# Substitutions in a minibinder against a galactitol transporter IIA subunit

Target, PTS system galactitol-specific transporter subunit IIA from Bacillota: MIKDKNQLFEHGLIFQEDFTNLDQAFEIMADKLFKLGLTKEHYLESIKEREKNYPTGIDLSVIEKDFPNVAIPHTESEYCNATKVILVKLQNEINVKNMMDSDSELKVKYLFMILNKAGEEQANILANIMDFVTNKNNINSLEKAETIEELYNVVKNN

Starting minibinder, 83 residues: SKLELAKVTIKMMLIYLAKQDDLSEEDRREIRKLVREFFKMIREGADEDDMEEFKEDIRKAAREIKKRREERERERERRRRRR

The target site combines a hydrophobic surface, including I58, V62, I72, M99, M100, L126 and M130, with polar groups from R50, Y54, D59, E76 and D131. The binder meets it with helix 1, the following loop and part of helix 3.

All structures and binding effects described here are computed, not measured. Each candidate is compared with its parent sequence, the best design up to that point, and all substitutions are in the binder.

## D21S

D21S, in the loop, is predicted to strengthen binding. Serine keeps the backbone-to-backbone hydrogen bond with target V62 and adds a side-chain bond to the same backbone. Its hydroxyl can donate a hydrogen bond where aspartate normally cannot, which may explain the gain. S21 is carried forward.

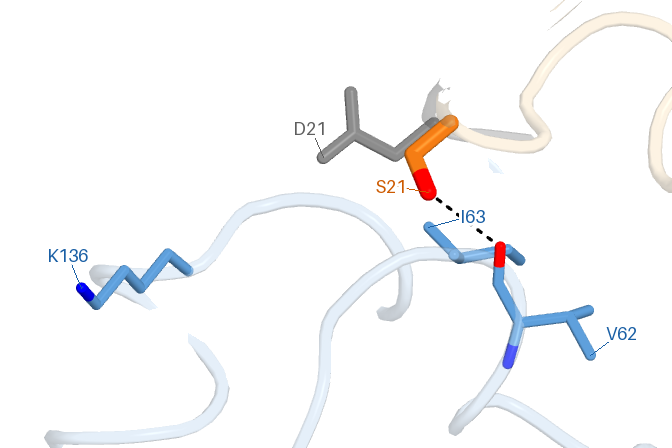
D21S is shown with target V62, I63 and K136, with the old side chain gray, the new one orange and target residues blue. Only one of the repeated predictions is pictured each time, with dashes for its possible hydrogen bonds; the description keeps to bonds found in a majority of the models.

## A62G

A62G, in helix 3, leaves the prediction about level. Alanine and glycine both only graze target M100, so the methyl group appears to contribute little. The parent sequence keeps A62.

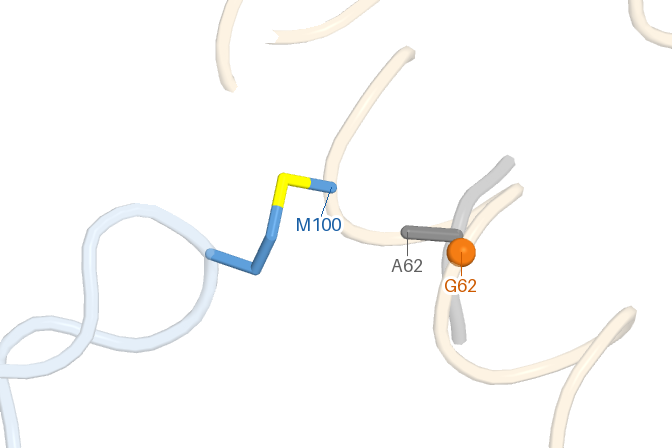
A62G is shown beside target M100.

## Q20S

With Q20S, the candidate is far less likely to bind, by the model. The loop glutamine rests against target V62, whereas the serine candidate cannot be placed reliably on the target. Serine may be too short to cover the valine. Q20 stays.

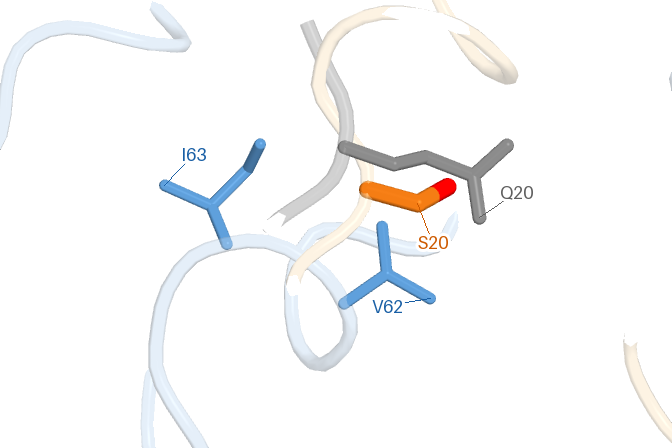
Q20S is shown with target V62 and I63.

## K19N

K19N, in helix 1, is predicted to be severely damaging. Lysine forms a salt bridge with target D131 and lies against target T134, while the candidate has no dependable binding orientation. Asparagine is shorter and neutral, so loss of the charge pair is a plausible cause. K19 is retained.

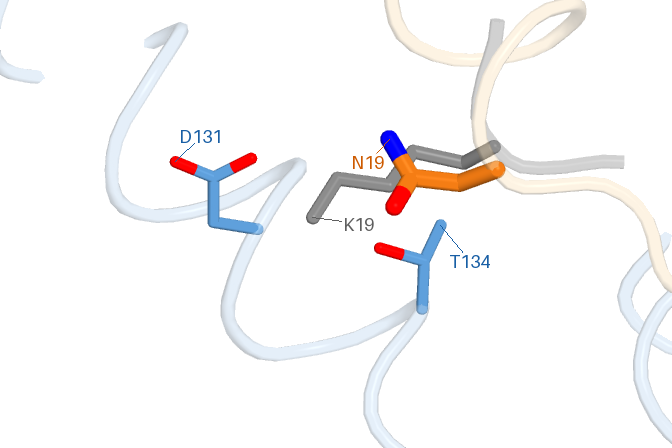
K19N is shown with target D131 and T134.

## K19F, S21F and E48N

Together, K19F, S21F and E48N come out far behind in the prediction. The phenylalanines can supply neither the salt bridge to target D131 nor the side-chain hydrogen bond to target V62. Binder E48, in helix 3, has no consistent target contact to lose. The candidate's placement is uncertain, and no single substitution can be blamed. None is kept.

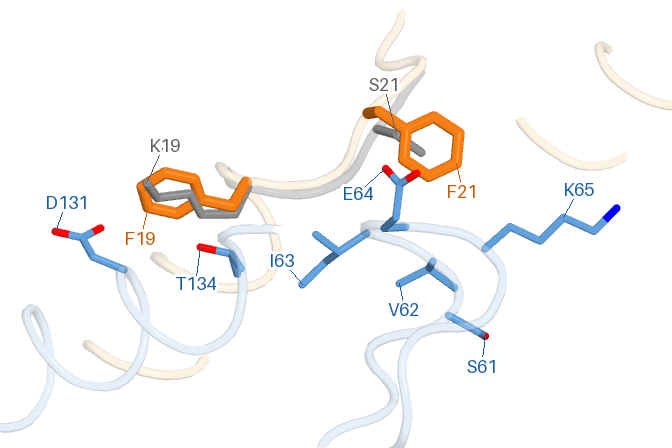
K19F and S21F are overlaid on the parent's pose, with target S61, V62, I63, E64, K65, D131 and T134.

## R59K

R59K, in helix 3, is predicted to be tolerated, with no clear gain. Lysine preserves the contact with target M100 but loses arginine's hydrogen bond to the backbone of target M99, suggesting that this bond is dispensable here. The parent sequence is unchanged.

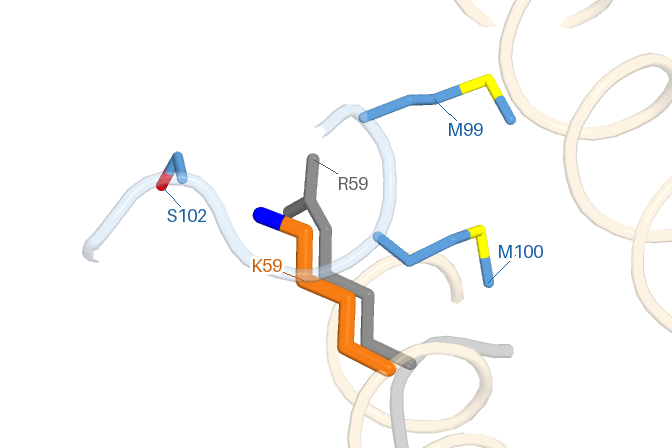
R59K is shown with target M99, M100 and S102.

## Y16D

Y16D, in helix 1, is predicted to weaken binding greatly. Tyrosine nestles among target I58, V62, I63, M100 and M130 and hydrogen-bonds to the backbone of target D59. No reliable complex emerges with aspartate, which would probably leave this hydrophobic pocket underfilled and bury a charge. Y16 stays.

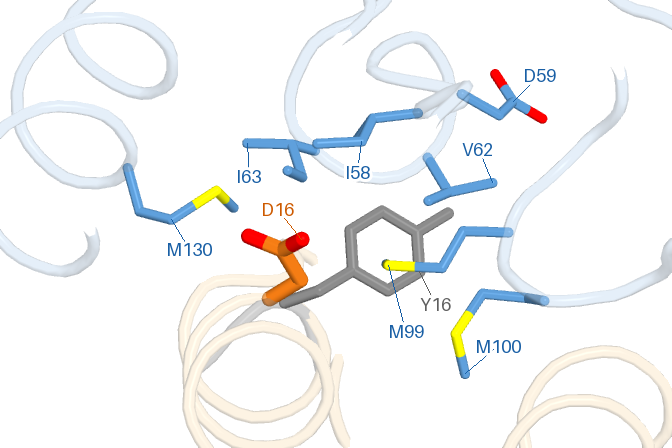
Y16D is overlaid on the parent's pose, with target I58, D59, V62, I63, M99, M100 and M130.

## Y16F

The more conservative Y16F comes out behind in the prediction. Phenylalanine occupies much the same pocket but lacks the hydroxyl that bonds to the backbone of target D59. That bond seems to add something beyond the ring's packing, and tyrosine is retained.

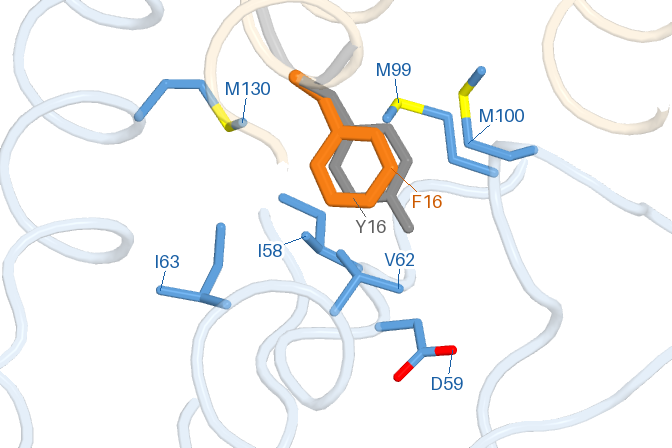
Y16F is shown with target I58, D59, V62, I63, M99, M100 and M130.

## Q20W

Q20W makes the candidate far more likely to bind, by the model. Like glutamine, tryptophan contacts target V62, but its broad ring probably covers the valine better. Elsewhere, binder R69 gains a hydrogen bond to that valine's backbone, and binder Y16 gains contact with target M99. W20 enters the parent sequence.

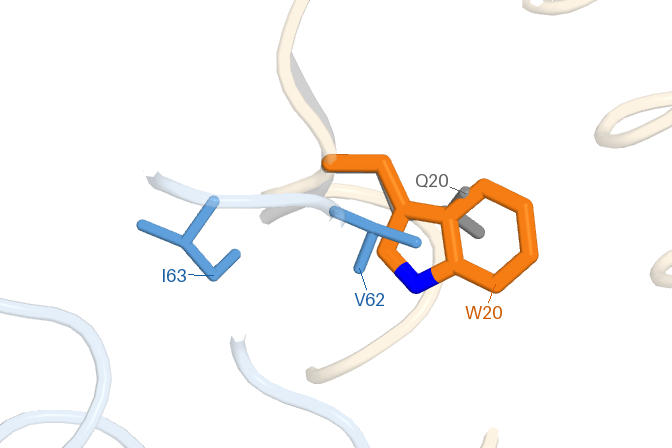
Q20W is shown with target V62 and I63.

## E52D

E52D, in helix 3, makes little difference to predicted binding. Glutamate lies against target Y54 and hydrogen-bonds to it, while the shorter aspartate scarcely reaches it. The interaction appears to carry little weight, and the substitution is not adopted from this candidate.

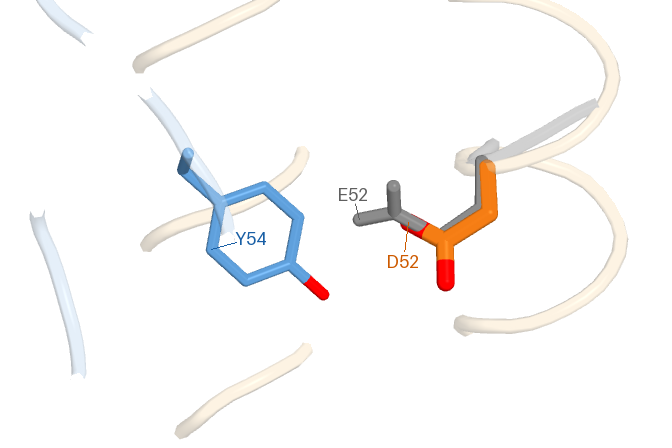
E52D is shown beside target Y54.

## K19H

K19H is predicted to weaken binding. Histidine contacts target M130 and T134, but a hydrogen bond replaces lysine's salt bridge with target D131, and contacts shift elsewhere along the interface. As with asparagine, the result suggests a preference for a long, positively charged side chain. K19 remains.

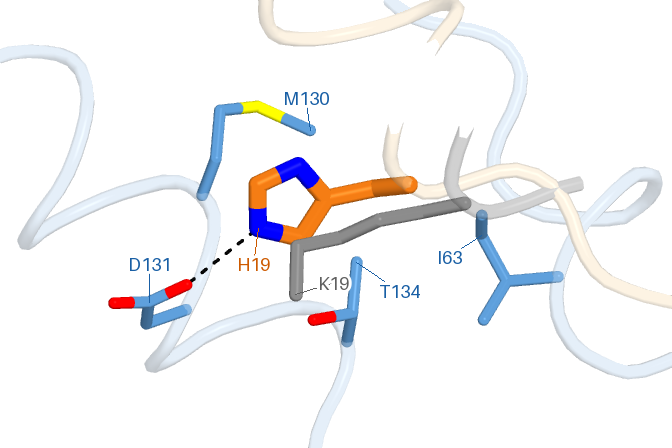
K19H is shown with target I63, M130, D131 and T134.

## Y16F with W20 present

In the parent sequence containing W20, Y16F is again predicted to be damaging. The ring still meets target I58, V62, M100 and M130, but loses the backbone hydrogen bond to target D59 and its packing against target D59 and M99. This supports a role for the hydroxyl, and Y16 is kept.

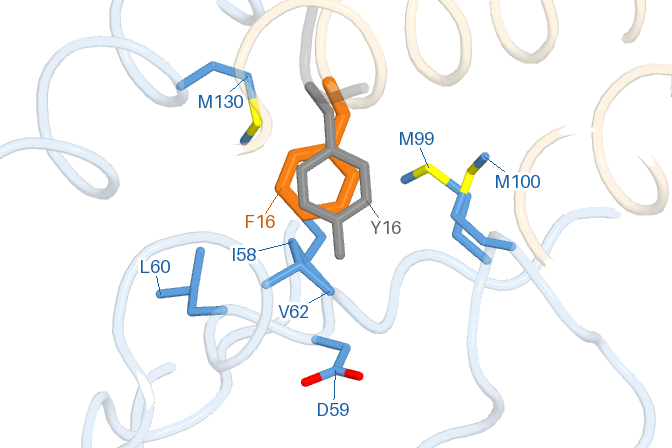
Y16F is shown with target I58, D59, L60, V62, M99, M100 and M130.

## K2R, L5Q and E52D

The combination of K2R, L5Q and E52D comes out ahead in the prediction. In helix 1, Q5 keeps leucine's contacts with target R50 and E76 and also reaches target Y54. It adds hydrogen bonds to E76 through its side chain and to R50 through its backbone. Binder position 2 trades a glancing contact with target E76 for one with Y54, and binder D52 again only brushes that tyrosine.

An amide suits this polar patch and E52D alone is neutral, so L5Q is a plausible source of the gain, although no candidate isolates it. All three are carried forward.

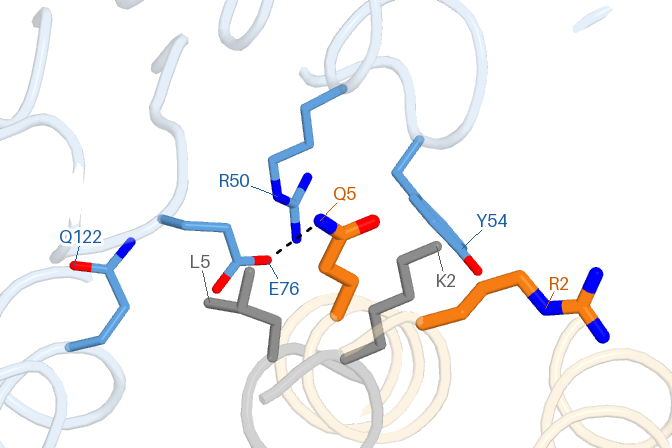
L5Q and K2R are shown with target R50, Y54, E76 and Q122.

## K11F

K11F, in helix 1, is predicted to be advantageous. Lysine contacts target A123, whereas phenylalanine spans both A123 and L126, and binder I15 now meets target L126 too. A nonpolar ring probably suits this stretch of target helix better than a charged side chain. F11 joins the parent sequence.

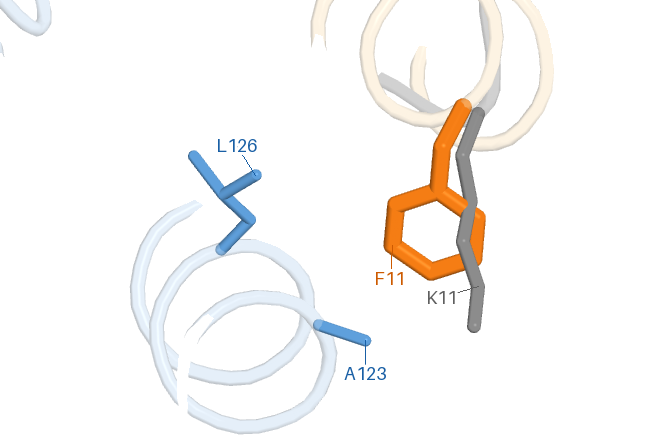
K11F is shown with target A123 and L126.

## V8T

V8T, in helix 1, comes out about even in the prediction. Valine sits against target Q122, while threonine only skims target R50, H74, Q122 and L126. The salt bridge from binder K66 to target D59 also disappears, so the contacts do not readily explain the tolerance. V8 stays.

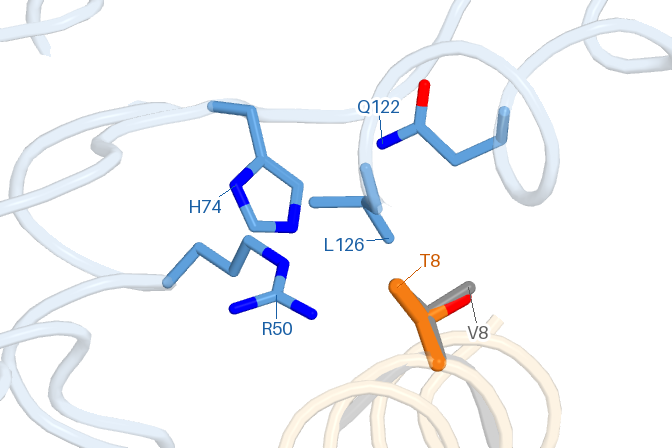
V8T is shown with target R50, H74, Q122 and L126.

## M12Y, S21L and R59I

With M12Y, S21L and R59I, the candidate is much less likely to bind, by the model. In helix 1, Y12 gains a hydrogen bond to target Q122 but gives up methionine's contacts with target T56 and M99. Binder L21 still touches target I63 but loses the hydrogen bonds to V62, and binder I59 keeps target M100 but loses the bond to M99. A rigid ring may fit poorly where methionine can bend, and the loop may loosen, but these effects cannot be separated. None is kept.

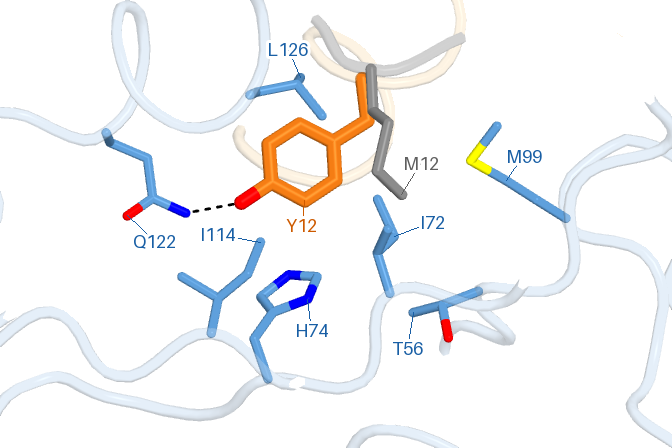
M12Y is shown with target T56, I72, H74, M99, I114, Q122 and L126.

## The design with K2R, L5Q, K11F, Q20W, D21S and E52D

The best design overall comes out far ahead of the starting minibinder in the prediction, and its interface is modelled with confidence.

Final sequence: SRLEQAKVTIFMMLIYLAKWSDLSEEDRREIRKLVREFFKMIREGADEDDMDEFKEDIRKAAREIKKRREERERERERRRRRR

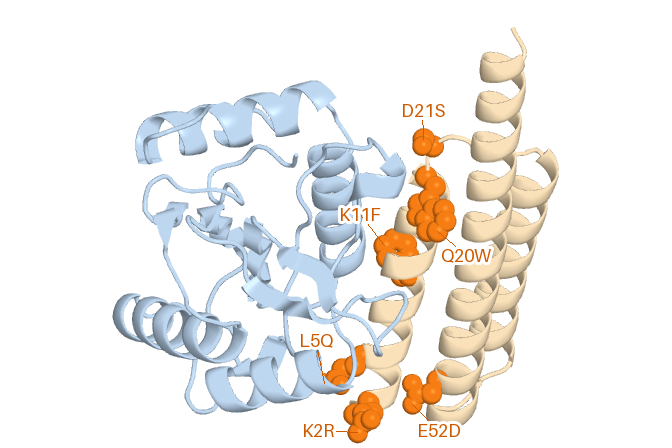
The final complex is shown with the target pale blue, the binder pale orange and side chains that differ from the start as orange spheres.

The predictions favor a hydrophobic face on binder helix 1, formed by F11, M12, M13, I15 and L17, against the surface around target M99, M100, L126 and M130. Of these, only F11 is tested alone. Binder position 16 does best with tyrosine, whose ring fills a pocket while its hydroxyl reaches the backbone of target D59. Polar residues flank this face: lysine at 19 pairs with target D131 and, on less direct evidence, glutamine at 5 suits target R50 and E76.

In the binder loop, the predictions favor a large aromatic side chain at 20 and a small hydrogen-bond donor at 21, both engaging target V62. Binder positions 8, 52, 59 and 62 accept the modest changes tried. Predicted binding suffers when position 16 loses its ring or hydroxyl, when position 19 loses its lysine, or when position 20 shrinks to serine. The combinations that place bulky residues at 21 along with 12 or 19 are also best avoided.